# Nanobody Design Against an MD-2-Related Protein

The target was the MD-2-related lipid-recognition domain-containing protein of *Polypedilum vanderplanki*.

Target sequence: MSRWHLIFELFFLNLVFAKKAIFFYQKPQLNFDKNFLNISCDFSIYENGTKENPIEVLPEINAVFFKDVNIFTGSFSVTDVNSGQILIEQQFNICSWTKKSIFGYFLRPIIDLIENSSNFKIQCPFKKDKLMKIKQFDLKRFPFANFLPANKKRAVKITFNQGQKREEIICLVFYYMKVEINE

Starting nanobody, numbered sequentially along the chain: QVQLQESGGGLVQTGGSLRLSCKASGRSFSRYTFAWSRQAPGKQREFVASISALDGSTYYSGSVKGRFTVSRDNAKETVYLQMNDLKPEDSAVYYCAALETFLLLVSDELYAYWGRGTQVTVSS

Predicted structure:
């Protein structure tokens, strides 16, 4: 009895398992306050993706603040596109992120993912005139999308705010669907 | 794994107040985001309020915002819903719900663990 038959059976079993992927059904949108910063990112790459072969990497992001950012907060929301229902609505104080806090526990994997793919640390203050570069990484490594149901069109809005009055300086919208694909 | 038991329901007059409690048993209470939902007879269950594990951020449905306050006490492993200025339309079975996540979840469909509920009746 050939050992190669067993190896092919094991590979075939792995090939029939559906795996979940992130498919962007529209190009992400990026708006930012040109008085505070510049950002460049080529989201047009997602126009080439399909449900069957999605593009699941974050393109390179380059950013420079023109002013120091001493207070940096953000928000994250997820909306079901078809119903208009808000599913998730979370705010963040980015300057309060630490390794030892409850925030560090939940956020450390995300912080490490970003820092390991970038030339900077996520810590306040963010200094003016420093190039911040985030290199490509696998979007499936973002853990919080895993519990949302598949095959639903979602809009994810992420905002970043500066200062005591939480003035919005960055707004990023992703248009995604979690899909199951056969290999 | 978490088990949820609500208490504090009862009969109250319009304009009155009640405080609901949700005792959570199991591991890692502080890692759970909690919600309150309610269901009136013949109606669909509706989201009322939630409180995140990340930083205690809260979210309220429009029908209760300004009147209800959700809070949590990690040491007592308990979530509270303070209900003020109660109206007859607030009459329902109130459910506590939970999911192990840091995110503030504002939709019923996302919660995995549910209590058995406590009845609130607001009389005219």
């Amino acid at each position: 009895m050939s050992r190669w038959h067993l190896i092919f059976e094991l590979f075939f079993l792995n090939l029939v398992f559906a795996k979940k992927a992130i498919f962007f059904y529209q190009k992400p949108q990026l708006n930012f306050d040109k008085n505070f910063l510049n950002i460049s990112c080529d989201f047009s790459i997602y126009e080439n993706g399909t449900k069957e072969n999605p593009i699941e990497v974050l393109p390179e992001i380059n950013a420079v603040f023109f002013k120091d950012v001493n207070i940096f907060t953000g928000s994250f929301s997820v909306t079901d596109v078809n119903s208009g229902q808000i599913l998730i609505e979370q705010q963040f104080n980015i300057c309060s992120w630490t390794k030892k806090s409850i925030f560090g526990y939940f956020l450390r994997p995300i912080i490490d993912l970003i820092e390991n793919s970038s030339n900077f640390k996520i810590q306040c203050p963010f200094k003016k005139d420093k190039l911040m570069k985030i290199k490509q990484f696998d979007l499936k490594r973002f853990p919080f999308a895993n519990f949302l149901p598949a095959n639903k069109k979602r809009a994810v809005k992420i905002t970043f705010n500066q200062g005591q009055k939480r003035e919005e300086i960055i707004c990023l919208v992703f248009y995604y669907m979690k899909v199951e694909i056969n290999e | 794994q978490v088990q949820l038991q609500e208490s504090g329901g009862g009969l109250v007059q319009t304009g009155g107040s009640l405080r609901l409690s949700c005792k959570a048993s199991g591991r890692s209470f502080s890692r759970y985001t909690f919600a309150w939902s309610r269901q009136a007879p013949g109606k669909q269950r509706e989201f009322v309020a939630s409180i995140s594990a990340l930083d205690g951020s809260t979210y309220y449905s429009g029908s209760v915002k300004g009147r209800f306050t959700v809070s949590r006490d990690n040491a007592k492993e308990t979530v509270y819903l303070q209900m003020n200025d109660l109206k007859p339309e607030d009459s329902a079975v109130y459910y506590c719900a939970a999911l192990e996540t840091f995110l503030l979840l504002v939709s019923d469909e996302l919660y995995a663990y549910w209590g058995r509920g406590t009845q609130v009746t607001v009389s005219s």

All structures and outcomes described here were computed, not measured, and real binding may differ.

## CDR2 and the neighboring CDR3 contacts

Round 1 combined L54F, Y59L and S107A. In the starting binder, the first parent, L54 lay against target Q90, F92, F103 and L107, Y59 against target E89, and S107 against target L87, with a hydrogen bond to Q85. Adding these mutations was predicted to make binding far weaker. The variant could not be placed reliably on the target, so no single mutation could be blamed.

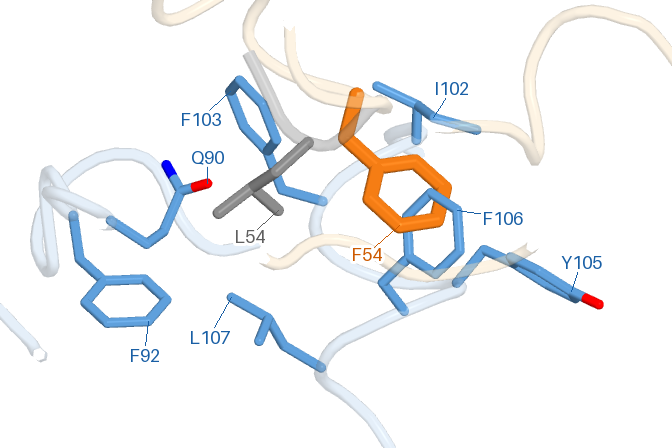
L54F overlaid on the parent's pose, with the old side chain gray, the new one orange, and target residues including Q90, F92, F103 and L107 blue. Dashes in these pictures mark polar contacts in a single prediction; the text goes by what most predictions agree on, which may be fewer bonds.

Round 2 introduced S52N, A53F and L103F. S52 had grazed target Q90, A53 had rested on target F106, and L103 had contacted target F76, I88, Q90, F144 and F147. For this variant, predicted binding deteriorated. N52 hydrogen-bonded to target Q90, but F53 found no stable partner, and F103 kept only target F76, I88 and F147. Binder R31 and F102 also lost packing against target Y105 and F106, respectively. These losses probably outweighed the new bond.

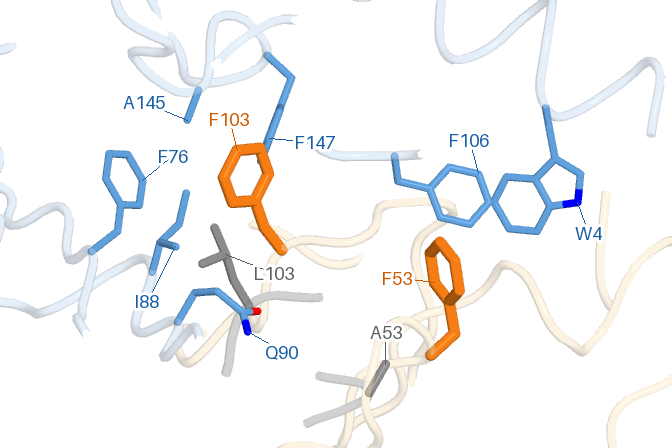
L103F and A53F with target F76, I88, F106 and F147.

Round 3 made A53G beside target F106, along with E100G and D108N at positions lacking stable target contacts. The resulting nanobody was modelled as a far looser binder than the parent. No dependable complex emerged. The glycines may have made the loops too flexible, although neither was tested alone.

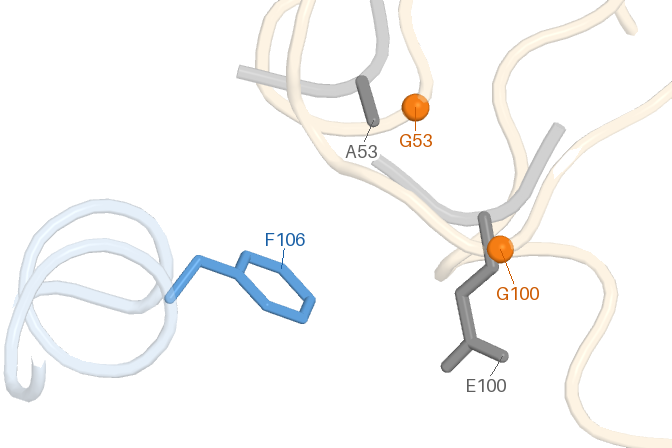
A53G and E100G with target F106.

Round 4 tested S52V, replacing the serine that brushed target Q90. The predicted outcome was a large loss of binding. The binding geometry became uncertain, leaving the cause unclear, but the site may have had little room for anything larger than serine.

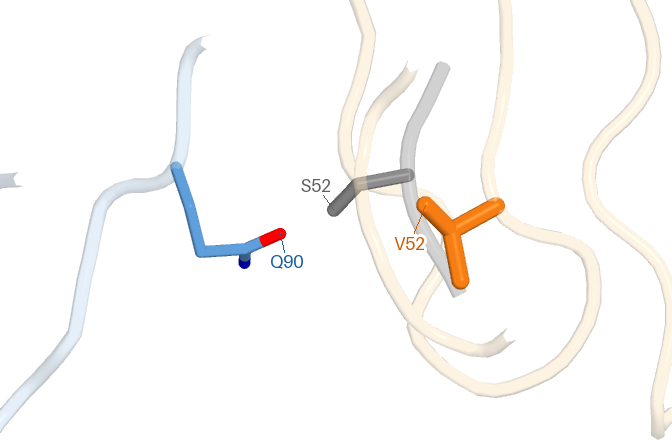
S52V with target Q90.

In round 5, L99V shortened a CDR3 leucine that lay against target F147. The mutation was expected to weaken binding greatly. No reliable arrangement of the two proteins was found. Valine branches close to the backbone, and it may have fallen short of the aromatic ring or distorted the loop.

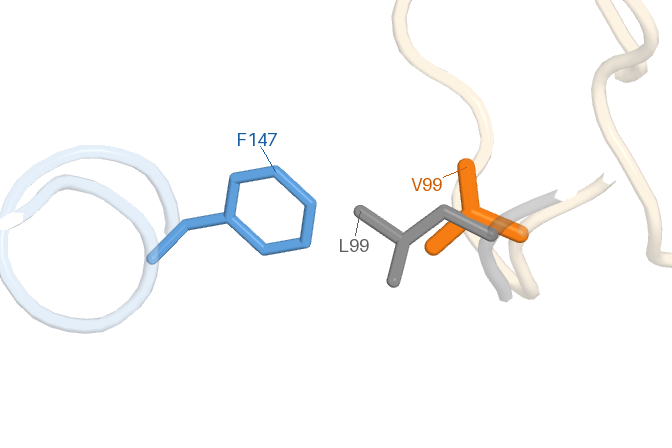
L99V with target F147.

Round 6 applied L103V to the leucine nestled among target F76, I88, Q90, F144 and F147. For this variant, computed binding worsened. V103 reached only target I88 and F147, suggesting that it filled this largely nonpolar site less completely than leucine.

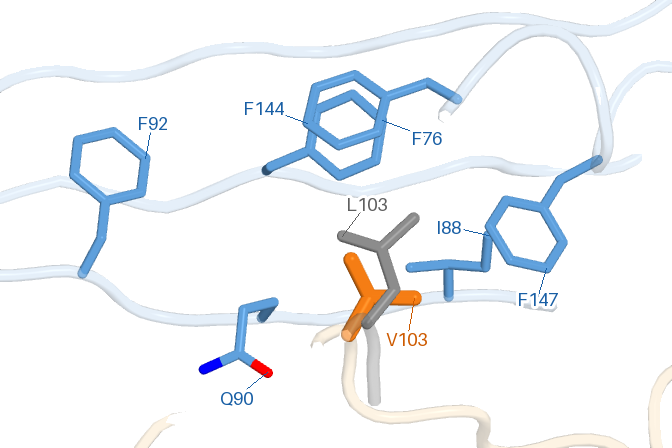
L103V with target F76, I88, Q90, F144 and F147.

Round 7 evaluated D55T, at a CDR2 aspartate resting against target F103. The result was a looser predicted binder than the parent. Threonine touched the same residue, so the contacts did not explain the decline.

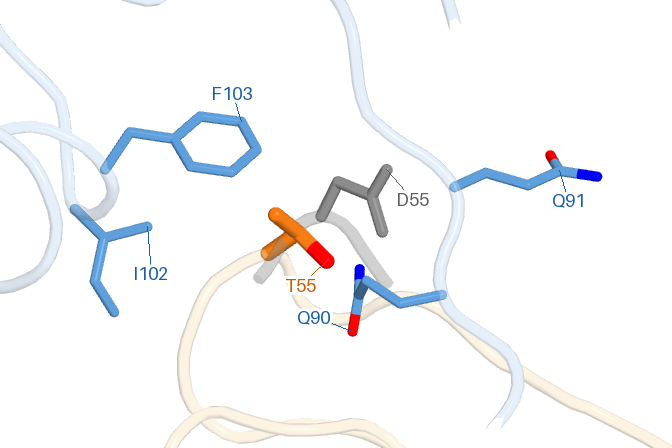
D55T with target Q90 and F103.

## CDR3 around target F147, and the CDR1 edge

Round 8 combined L99Q, D108N and L110V. L99 had contacted target F147, D108 had no lasting partner, and L110 had lain against target L87 and L148. The predicted outcome was a gain in binding, and all three mutations passed into the new parent. Q99 only skimmed target F147, N108 remained unengaged, and V110 kept both partners. Elsewhere, binder L54 reached target W97, binder T101 met target F147, and binder E109 formed a salt bridge with target R154. The benefit may have come from the loops settling differently, but no one mutation could be credited.

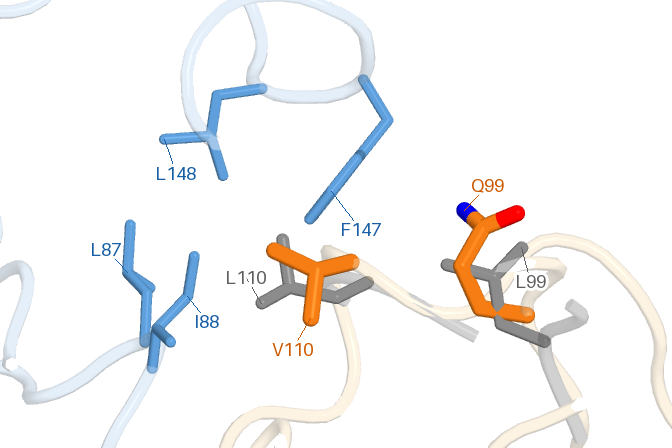
L110V and L99Q with target L87, F147 and L148.

Round 9 made S30G, R31Q and L103F. In the new parent, S30 grazed target F106, R31 packed against and hydrogen-bonded to target Y105, and L103 touched target I88 and Q90. Adding these mutations was predicted to weaken binding. Neither mutated CDR1 residue held a stable contact. Binder F103 met target F76, Q90 and I110, while its neighbor F102 lost target I110. Both the missing arginine bond and crowding between adjacent rings may have contributed.

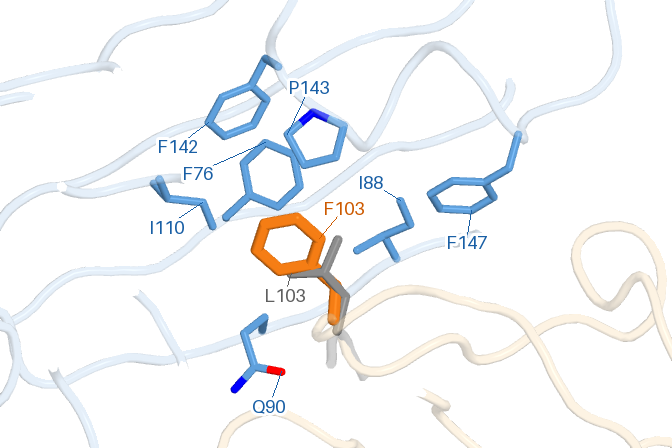
L103F with target F76, I88, Q90 and I110.

Round 10 tested T101F, at the threonine touching target F147. For this variant, modelled binding improved, and F101 was carried forward. The phenylalanine kept the same partner, while binder V106 gained target E89 and binder L54 lost target W97. An aromatic ring probably offered target F147 a broader nonpolar surface than a short, branched side chain could.

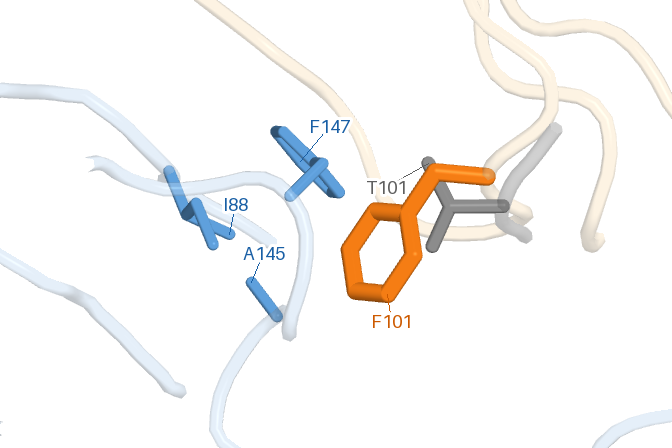
T101F with target I88, A145 and F147.

## Along the target strand, L87 to Q91

Round 11 brought together D55W, F101I and L105K. In this parent, D55 hydrogen-bonded to target Q90, F101 lay against target F147, and L105 contacted target I88 and F147. The resulting binder was predicted to be far looser than the parent. It had no trustworthy placement on the target. A lost hydrogen bond, a lost ring and a charge in a nonpolar patch were all plausible causes.

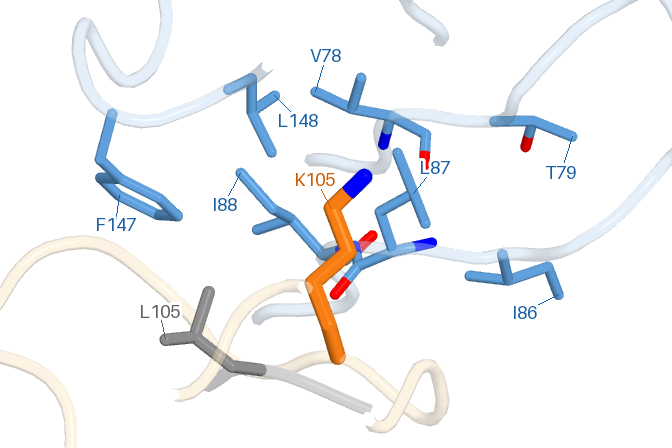
L105K overlaid on the parent's pose, with target I86, I88, F147 and L148.

In round 12, S107M replaced a serine that touched target Q85 and L87 and hydrogen-bonded to the former. The computed outcome was a large loss of binding. Methionine touched both residues but lacked the bond, while binder V106 lost target E89 and binder E109 lost target L87. The serine hydroxyl probably helped align this stretch of CDR3 with the strand.

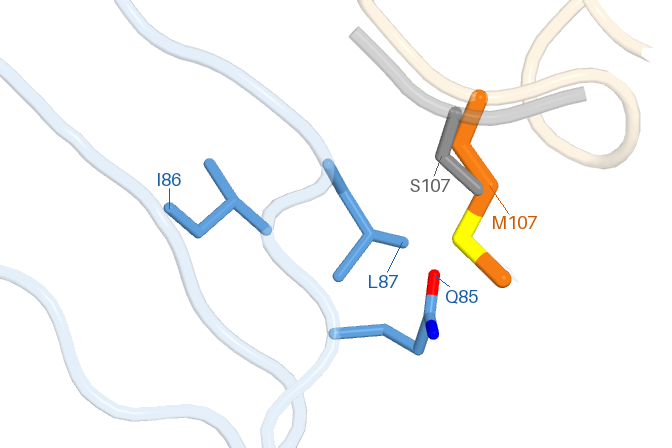
S107M with target Q85, I86 and L87.

Round 13 tried the reversion V110L, where valine contacted target L87, F147 and L148. The mutation was expected to leave binding about the same, and the parent kept V110. Leucine retained those partners. Binder Y59 gained target E89, and binder F101 and F102 gained target P143, while binder E109 lost target L87. Either aliphatic side chain apparently suited this patch.

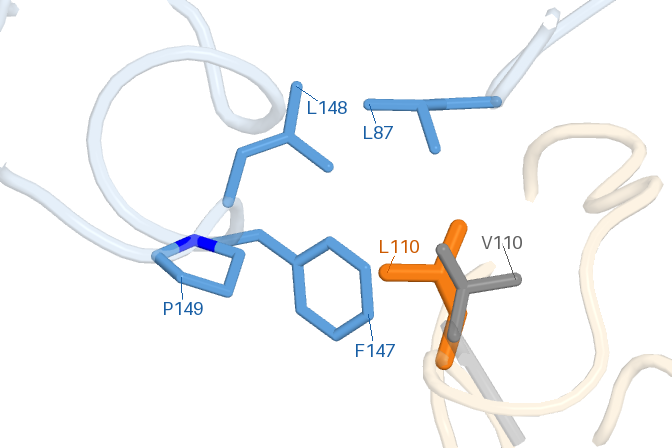
V110L with target L87, F147 and L148.

## The helical surface at target F106 and the flanks of CDR3

Round 14 combined A53P, Y59F and F101I. A53 had rested on target F106, Y59 had brushed target E89, and F101 had lain against target F147. For this variant, predicted binding deteriorated sharply. Each new residue kept its predecessor's contact, but binder D55 lost its hydrogen bond to target Q90. Proline may have reshaped CDR2, and isoleucine may have covered target F147 less well, though these effects could not be separated.

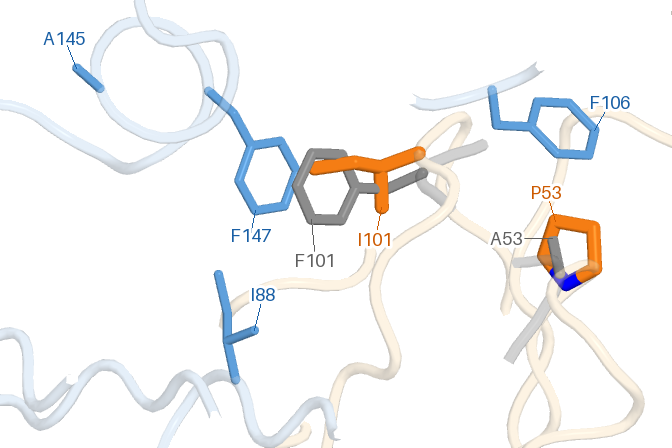
F101I and A53P with target F106 and F147.

Round 15 evaluated F102I, at the ring lying across the target's helical residues F106, L107 and I110. The variant was modelled as a much looser binder than the parent. Binder I102 made only glancing contact with target Q90 and L107. Hydrophobicity alone seemed insufficient without the reach and flat face of phenylalanine.

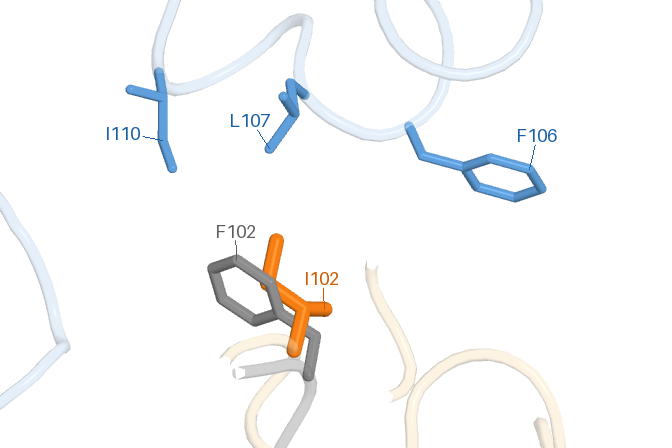
F102I with target F106, L107 and I110.

In round 16, E109P replaced a glutamate lying against target L87. The predicted outcome was a severe loss of binding. No convincing complex was obtained. Proline restricts the backbone and removes its amide hydrogen, so it may have disrupted the shape of CDR3.

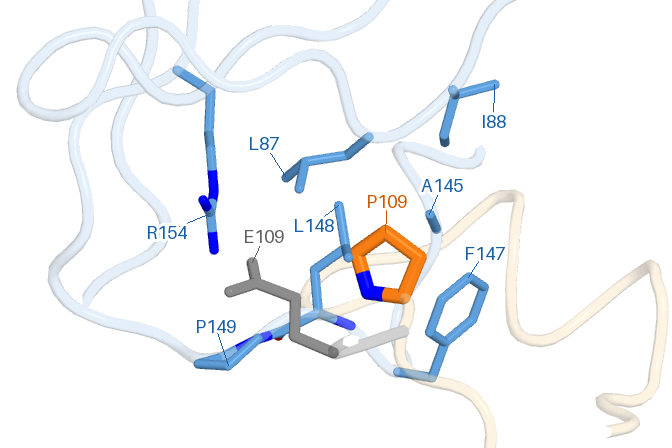
E109P overlaid on the parent's pose, with target L87, L148 and R154.

Round 17 tested A53W, at the alanine facing target F106. Adding this mutation was expected to make binding far weaker. The binder's position became uncertain, probably because an indole ring could not fit where a methyl group had sat.

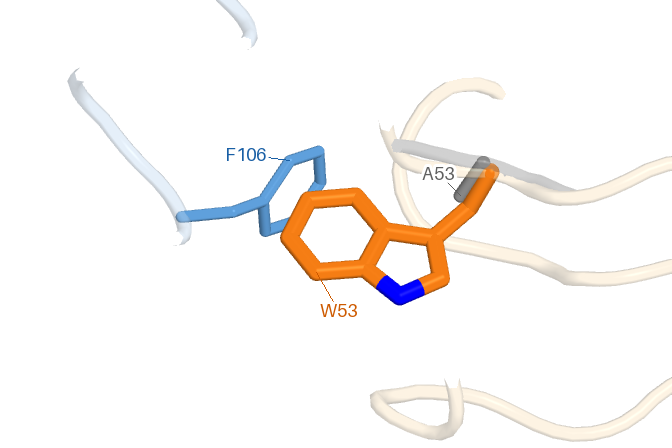
A53W overlaid on the parent's pose, with target F106.

Round 18 made the reversions Q99L, F101T and V110L. All three parent residues touched target F147, and V110 also touched target L87 and L148. For this variant, computed binding fell steeply. L99 kept target F147, but L110 lost it, and T101 only grazed it and target F106. Although binder L103 gained target F147, binder V106, S107 and E109 lost packing against target E89, Q85 and L87, respectively. Only D108N still distinguished this variant from the start, so that mutation alone was unlikely to explain the earlier gains.

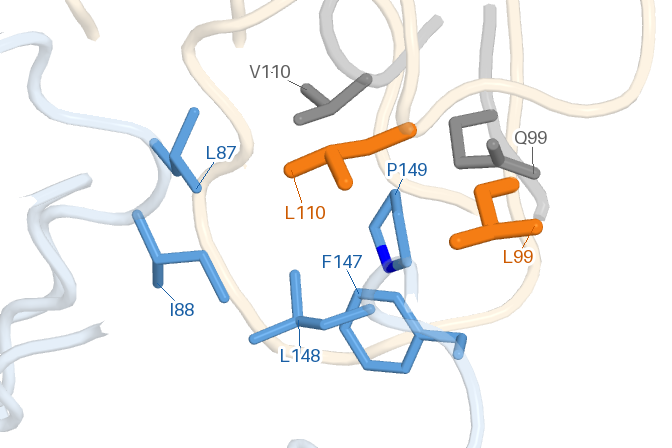
V110L and Q99L with target L87, F147 and L148.

## The whole interface

The best design was the parent established in round 10. It carried L99Q, T101F, D108N and L110V, and was predicted to bind far better than the start, with a confidently modelled interface.

Final sequence: QVQLQESGGGLVQTGGSLRLSCKASGRSFSRYTFAWSRQAPGKQREFVASISALDGSTYYSGSVKGRFTVSRDNAKETVYLQMNDLKPEDSAVYYCAAQEFFLLLVSNEVYAYWGRGTQVTVSS

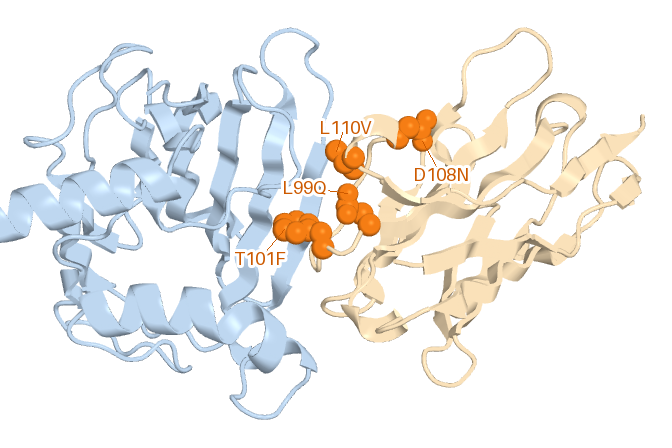
The final complex, with the target pale blue, the binder pale orange, and side chains that differ from the start as orange spheres.

The predictions favored a binder whose CDR3 ran along the target strand, with backbone hydrogen bonds from L104 to target E89 and from V106 to target L87. Nonpolar side chains surrounded this pairing. Aromatic F101 suited target F147, and aromatic F102 suited target F106, L107 and I110. Binder L103 and L105 supplied leucines around target I88, while position 110 accepted valine or leucine.

The favored polar contacts ran from binder S107 to target Q85, from D55 and S57 to target Q90, and from R31 to target Y105. CDR2 fared best with small S52 and A53 beside L54, which packed against target Q90, F106 and L107.

Single mutations argued against valine at binder positions 52, 99 and 103, tryptophan at 53, threonine at 55, isoleucine at 102, methionine at 107 and proline at 109. The only predicted gain traceable to one mutation came from placing an aromatic ring at binder position 101, against target F147.